# A helical minibinder against PilT

The target is the twitching motility protein PilT from Clostridiaceae, or possibly one domain of it. The site is a largely helical surface of aromatic, aliphatic and charged residues, bordered by strands and loops.

Target sequence: MVQVITGEKGAGKTKKLISIANEMISSTKGHIVYISNNMENIFDLNSRIRLIDTSQFPISSIDSFLGFVYGIISEDYDIDTIFIDNLNNIFKDNFELVEEFIKNIKFAEEKYGISFILGIRAPENRTFNVEAEYLAV

Starting minibinder, 94 residues: NDDDDDDDDDRERMRKMGTRGFREVFEKSGSPQIAFLLIRLLVRHFKETGEAPDPEEFAAYTLLRENEEELLAAADEREREVFEEFKEIFEKHQ

This is the structural model for those sequences.
């Protein structure tokens, strides 16, 4: 499943993502990966969750970040869910690239059963031209 | 062209994209975490297939070996073990 949380800066997206991840890790048989470019509040994340810090990554292209995510999937076959906080910061608010990224990771979801939960800074009711479930903040 | 029998091709494509992605990020960040993700990716592929590394994988190996001292200084015991396994695999095929 691909799920999206949208909201403006300060709307509580990160707290919601961390809450979902912490709830999920206690019941999952697989691994939980959390990708974040902002390490504030990350101390609340359960230590069993694999945290990947992208705050110093000079990533600005969809191919580079998609490859990075595919690399994570390829090195760990036991992933249940991947969380990506602040996804649009990678693409500098280019929402067409965000849509293209979501379209590409749906391949991994459909083929390998990996779930994705994405935090995107955008107006709370923003929708994207791709199939995704929207979660309330 | 997306039939059920090409899962191995999809895995290979993802692995190749992953190799490039991890290497690019490591080159620009120097992150030991990303280096060890790349190492684990390459070791897993070899252990599953037994295939000799391709030129792009050797380029990644060379880059990682050039940074060995810093990577091992940051490594825990398990990461050190996988780094030694990584070297054995790639040196066997040179």
């Amino acid at each position: 499943m691909v799920q999206v949380i949208t909201g403006e800066k300060g709307a509580g997206k990160t707290k919601k993502l961390i809450s979902i991840a912490n709830e999920m890790i206690s019941s999952t048989k697989g691994h939980i990966v959390y990708i974040s470019n902002n390490m504030e509040n990350i101390f609340d994340l359960n230590s069993r969750i694999r945290l990947i810090d992208t705050s110093q990554f000079p990533i600005s292209s969809i191919d580079s970040f998609l490859g990075f995510v595919y690399g994570i999937i390829s090195e760990d076959y036991d992933i249940d869910t991947i969380f990506i906080d602040n996804l649009n910061n990678i693409f500098k608010d280019n929402f067409e690239l965000v849509e293209e990224f979501i379209k590409n990771i749906k391949f991994a979801e459909e083929k390998y059963g990996i779930s994705f939960i994405l935090g995107i800074r955008a107006p709370e009711n923003r929708t994207f031209n791709v199939e995704a479930e929207y979660l309330a903040v | 062209n997306d039939d059920d029998d090409d899962d191995d091709d999809d895995r290979e494509r993802m692995r190749k994209m992953g190799t490039r992605g991890f290497r690019e990020v490591f080159e620009k960040s120097g992150s030991p975490q990303i280096a060890f993700l790349l190492i684990r990716l390459l070791v897993r592929h070899f252990k599953e297939t037994g295939e000799a590394p391709d030129p792009e994988e050797f380029a990644a190996y060379t880059l990682l070996r050039e940074n060995e001292e810093e990577l091992l200084a940051a490594a825990d015991e398990r990461e050190r073990e996988v780094f030694e396994e990584f070297k054995e695999i790639f040196e066997k095929h040179q």

Every structure and binding outcome here is computed, not measured. Each candidate makes one or more swaps in the template, the best binder so far, and is compared with it. Swaps carry forward only when a candidate becomes the new template.

## Helix 2 and the region around target Glu75

The L37H variant is predicted to be a far worse binder than the template. Binder Leu37 rests against target Glu75; histidine keeps that contact and hydrogen-bonds to target Arg50 and Glu75. However, binder Gln33 loses its hydrogen bond to the target's Leu51 backbone, and binder Glu48 leaves target Tyr77. These losses may outweigh the new bonds.

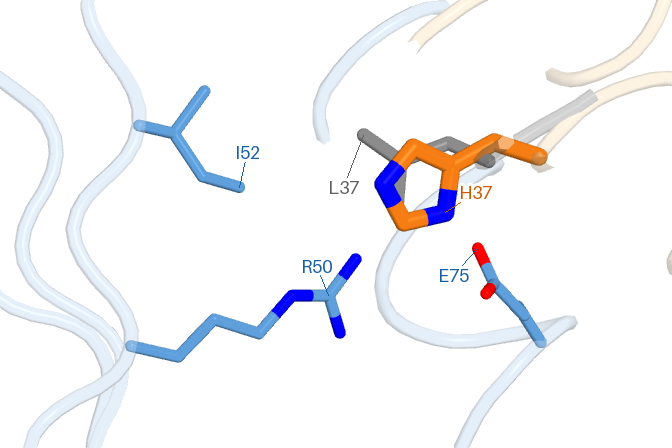
L37H beside target Arg50, Ile52 and Glu75, with the old side chain gray, the new one orange and target residues blue. Dashes in these pictures mark polar contacts in a single prediction; the description keeps to bonds found in a majority of the models.

Predicted binding strength for K28T+R40K+L41K is far lower than for the template. Binder Lys28 normally meets target Pro58, Arg40 forms a salt bridge with target Glu75, and Leu41 lies against target Ser74 and Glu75. The candidate cannot be placed reliably, and no swap can be singled out.

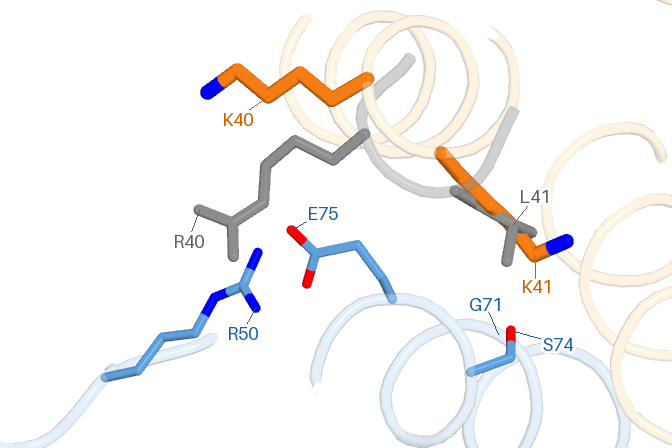
L41K and R40K with target Arg50, Gly71, Ser74 and Glu75.

Computed affinity after R13Y+F22K+R44A stands far below the template's, and the binding geometry becomes uncertain. In the template, Arg13 grazes target Phe107, Phe22 covers target Phe68, Gly71 and Ile72, and Arg44 reaches target Glu75 and Tyr77. Putting lysine's charge on Phe22's nonpolar patch is one plausible cause.

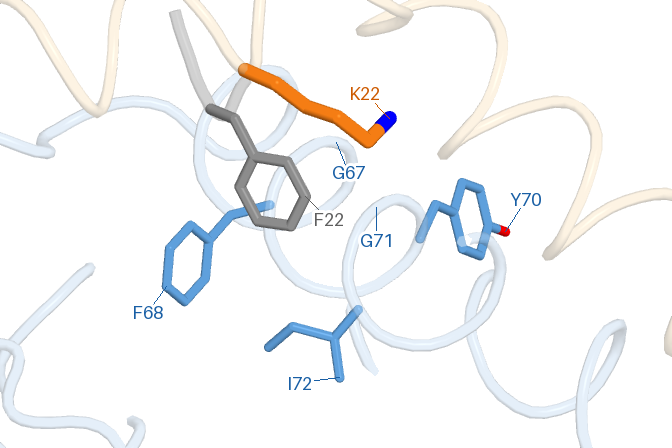
F22K laid onto the template's pose, near target Phe68, Gly71 and Ile72.

The R44Y variant is modelled as a worse binder than the template. Tyrosine still meets target Tyr77 but gives up arginine's packing and backbone hydrogen bond with target Glu75, while binder Glu48 loses Tyr77. A rigid ring apparently cannot span both target residues as the flexible arginine does.

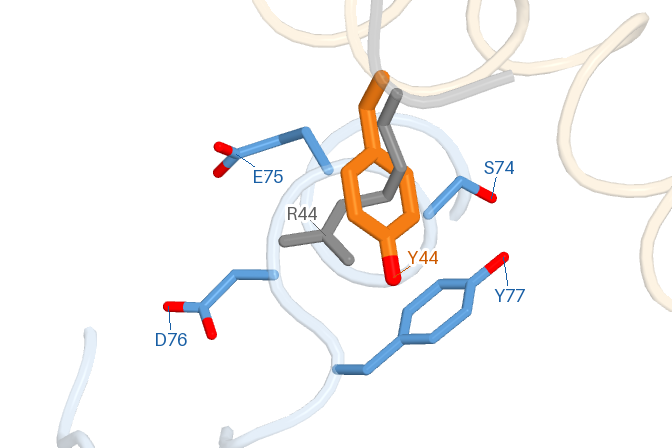
R44Y with target Ser74, Glu75, Asp76 and Tyr77.

Binding strength for L41R is expected to be far lower than for the template. The leucine against target Ser74 and Glu75 is gone, and no dependable arrangement emerges. Despite the nearby acid, this position probably lacks room for a long, charged side chain.

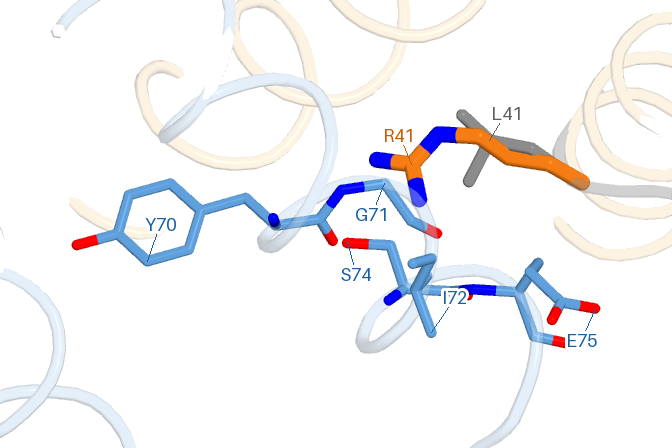
L41R laid onto the template's pose, near target Gly71, Ser74 and Glu75.

## Target Phe57 and positions outside the interface

Predicted affinity after V25A+I34A+F90Y stands below the template's. Both alanines still reach target Phe57, but binder position 25 loses target Ile59 and position 34 loses target Phe68. Binder residue 90 has no lasting contact in either form. Thinner hydrophobic packing is a likely cause, even though binder Leu37 shifts onto Phe68.

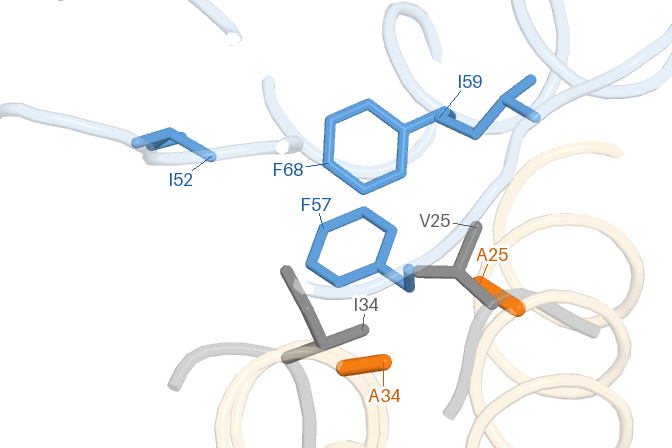
V25A and I34A with target Ile52, Phe57, Ile59 and Phe68.

The E66D variant looks, in prediction, like a better binder than the template. Neither acid at this helix 3 position steadily touches the target, and binder Met14 loses target Phe107, so the contacts do not explain the gain. This candidate becomes the template.

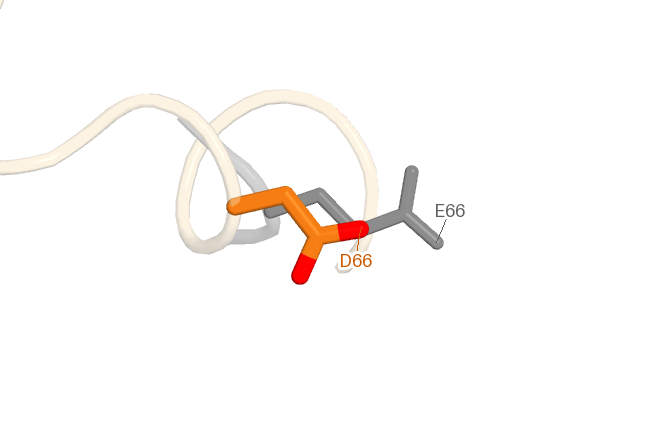
E66D, with no target residue close enough to draw.

## The patches around target Tyr70, Phe68 and Glu75

Computed binding strength for M14Q+L37K+R40I is far lower than for the template, with no trustworthy placement. The swaps remove binder Met14 from target Tyr70, Ile73 and Tyr112, replace the leucine beside target Glu75, and eliminate binder Arg40's salt bridge to that acid. Lost hydrophobic packing and lost charge pairing could both contribute.

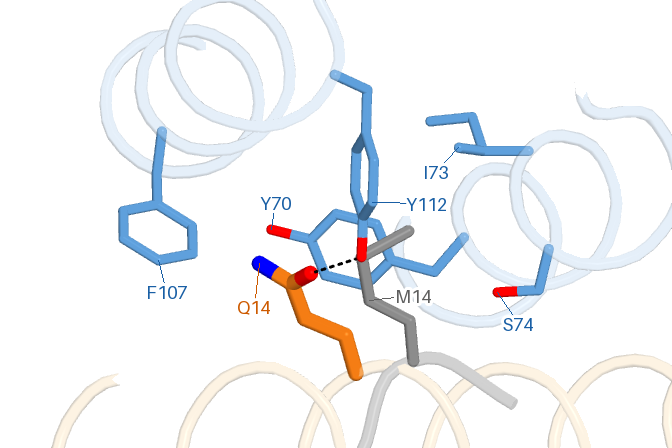
M14Q with target Tyr70, Ile73, Phe107 and Tyr112.

Modelled affinity after V25H+I34L+R44L stands below the template's. Binder residue 25 trades target Phe57 for contact with Ile59 and a hydrogen bond to Ser64. Leu34 preserves contact with target Phe57 and Phe68, as Leu44 does with target Glu75 and Tyr77. A polar ring on a hydrophobic patch may be costly, as may removing positive charge beside Glu75.

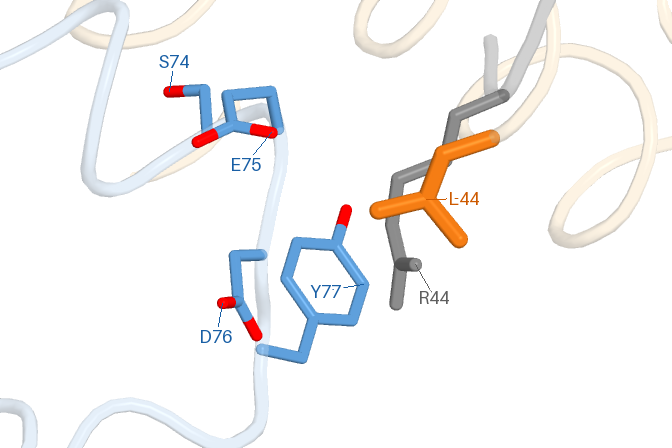
R44L with target Ser74, Glu75, Asp76 and Tyr77.

The R13K+M14R+V25E variant is predicted to bind far worse than the template, and its position on the target is unresolved. Binder Arg13 only brushes the surface, whereas Met14 sits among target Tyr70, Ile73 and Tyr112, and Val25 meets target Phe57. Charges at those two positions would probably be expensive to strip of water.

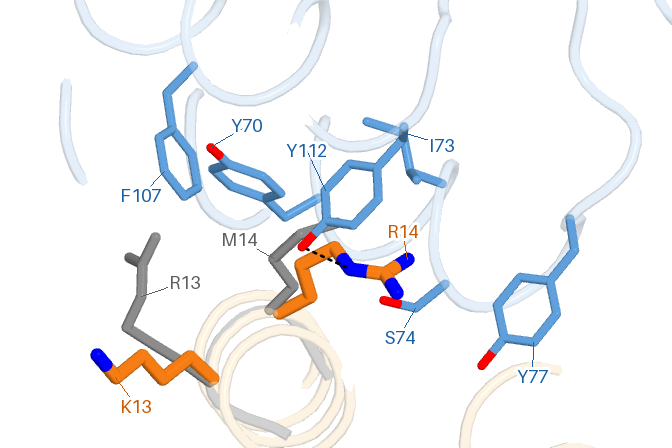
M14R and R13K with target Tyr70, Ile73, Phe107 and Tyr112.

Predicted binding strength for G21A+V25I+L37H is far higher than for the template. Ala21 settles onto target Gly67, which glycine only skimmed. Ile25 extends valine's contact with target Phe57 to Ile59 and Phe68. Where leucine rested on target Glu75, His37 hydrogen-bonds to it and meets target Ile72. Binder Ser31 and Gln33 also gain Phe57.

Fuller nonpolar packing plausibly helps, though no swap is isolated here. L37H alone fared far worse, so its effect either depends on context or is outweighed. All three swaps enter the template.

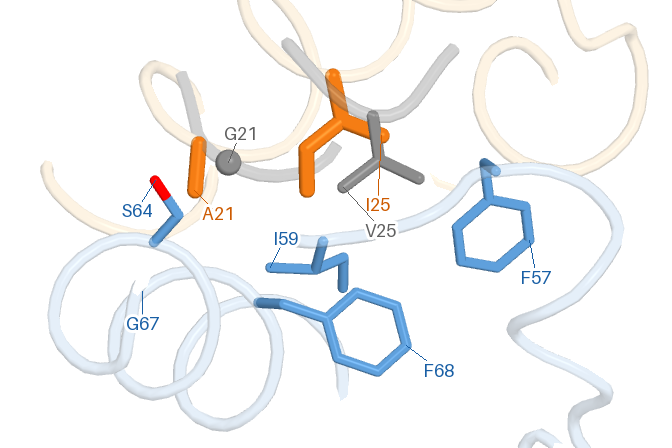
V25I and G21A with target Phe57, Ile59, Gly67 and Phe68.

## Along helix 1 and into helix 2

Computed affinity after R15Q+S29W+E48M stands far below the template's. Gln15 keeps little of arginine's contact with target Ser74, Trp29 adds target Pro58 to serine's contact with Phe57, and Met48 stays on target Tyr77. Binder Phe22 and His37 both lose target Ile72, suggesting that changes at the edges disturb the centre.

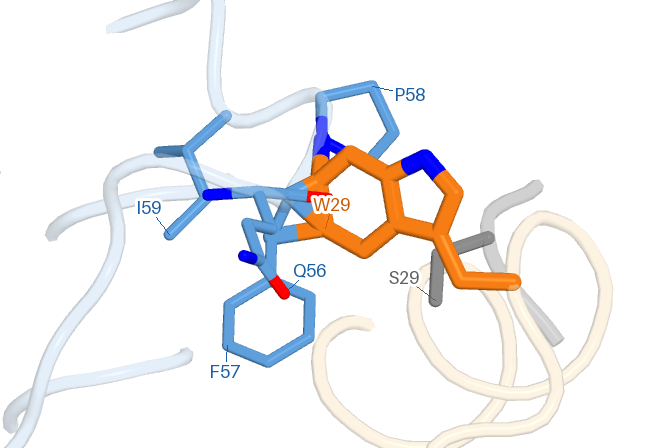
S29W with target Gln56, Phe57, Pro58 and Ile59.

The Q33L variant is expected to be a worse binder than the template. Both side chains lie against target Phe57, and binder Arg11 gains a hydrogen bond to the target's Lys111 backbone. The contacts leave this decline unexplained.

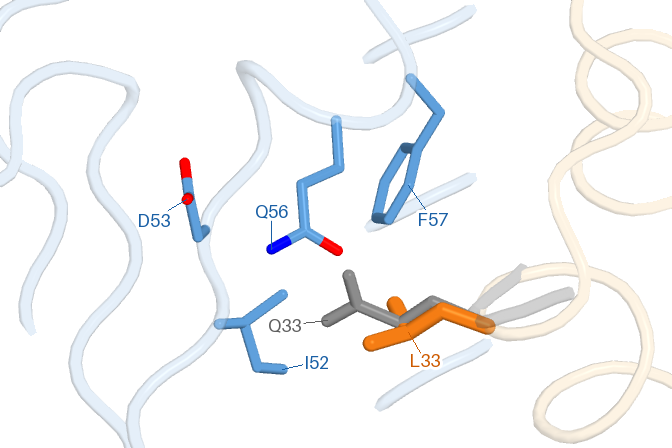
Q33L with target Ile52, Asp53, Gln56 and Phe57.

Modelled binding strength for M17R+A21G+I25A is far lower than for the template. Arg17 keeps methionine's contact with target Tyr70 and adds a salt bridge to target Asp63. But Gly21 only skims the target, Ala25 loses steady contact, and binder Ser29, Ser31 and Gln33 all leave target Phe57. The new bridge seems unable to repay the lost packing.

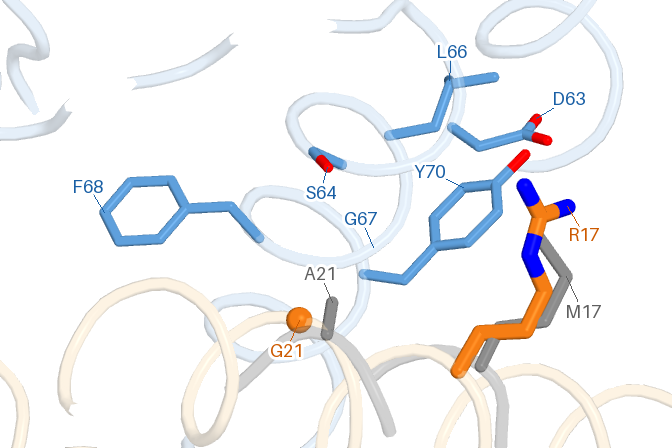
M17R and A21G with target Asp63, Gly67, Phe68 and Tyr70.

Predicted affinity after R15P stands far below the template's. Contact with target Ser74 disappears, as do binder Asp7's salt bridge to target Lys111, Arg11's contact with target Tyr112 and Phe22's with target Ile72. Proline lacks the backbone hydrogen that a helix uses for bonding, so distortion of helix 1 could explain such scattered losses.

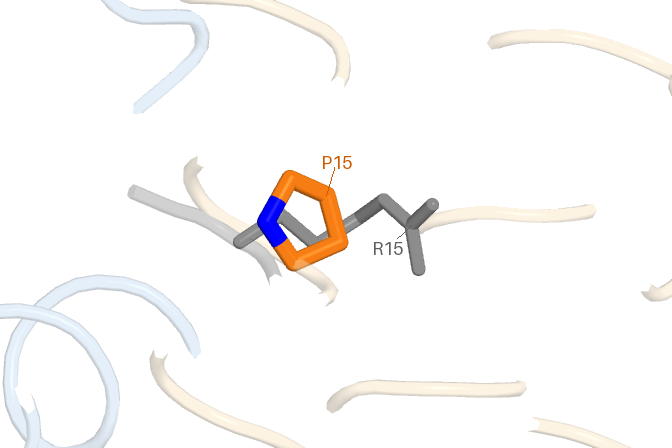
R15P, with the old binder laid onto the new pose and no target residue close enough to draw.

The R11K variant is computed to be a worse binder than the template. Lysine retains both the positive charge and the contact with target Tyr112, and binder Ser29 gains target Pro58. The contacts offer no clear cause, although arginine's flat guanidinium group may suit the aromatic ring better.

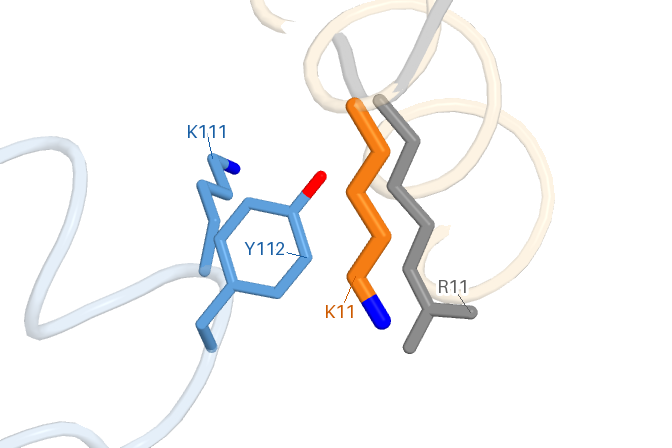
R11K with target Lys111 and Tyr112.

## The whole interface

The best design carries G21A+V25I+L37H+E66D and is predicted to bind far better than the start.

Final sequence: NDDDDDDDDDRERMRKMGTRAFREIFEKSGSPQIAFHLIRLLVRHFKETGEAPDPEEFAAYTLLRDNEEELLAAADEREREVFEEFKEIFEKHQ

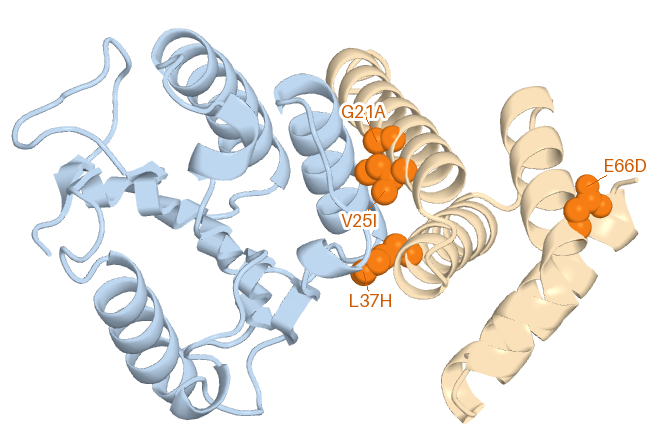
The final complex, with the target pale blue, the binder pale orange and side chains that differ from the start as orange spheres.

The predictions favor a continuous nonpolar face on the binder: Met14 against target Tyr70 and Tyr112, a small Ala21 over target Gly67, an aromatic Phe22 across target Phe68, Gly71 and Ile72, and branched Ile25 and Ile34 against target Phe57 and Phe68. This evidence comes from combined swaps, so it supports the face more firmly than any one residue.

Near target Glu75, they favor binder Leu41 flanked by Arg40 and Arg44, with His37 supported only alongside Ala21, Ile25 and Asp66. Arginine is preferred to lysine at binder position 11, and glutamine to leucine at 33. They argue against shrinking or charging the nonpolar face, putting proline within helix 1, or gaining a hydrogen bond or salt bridge at the expense of existing packing.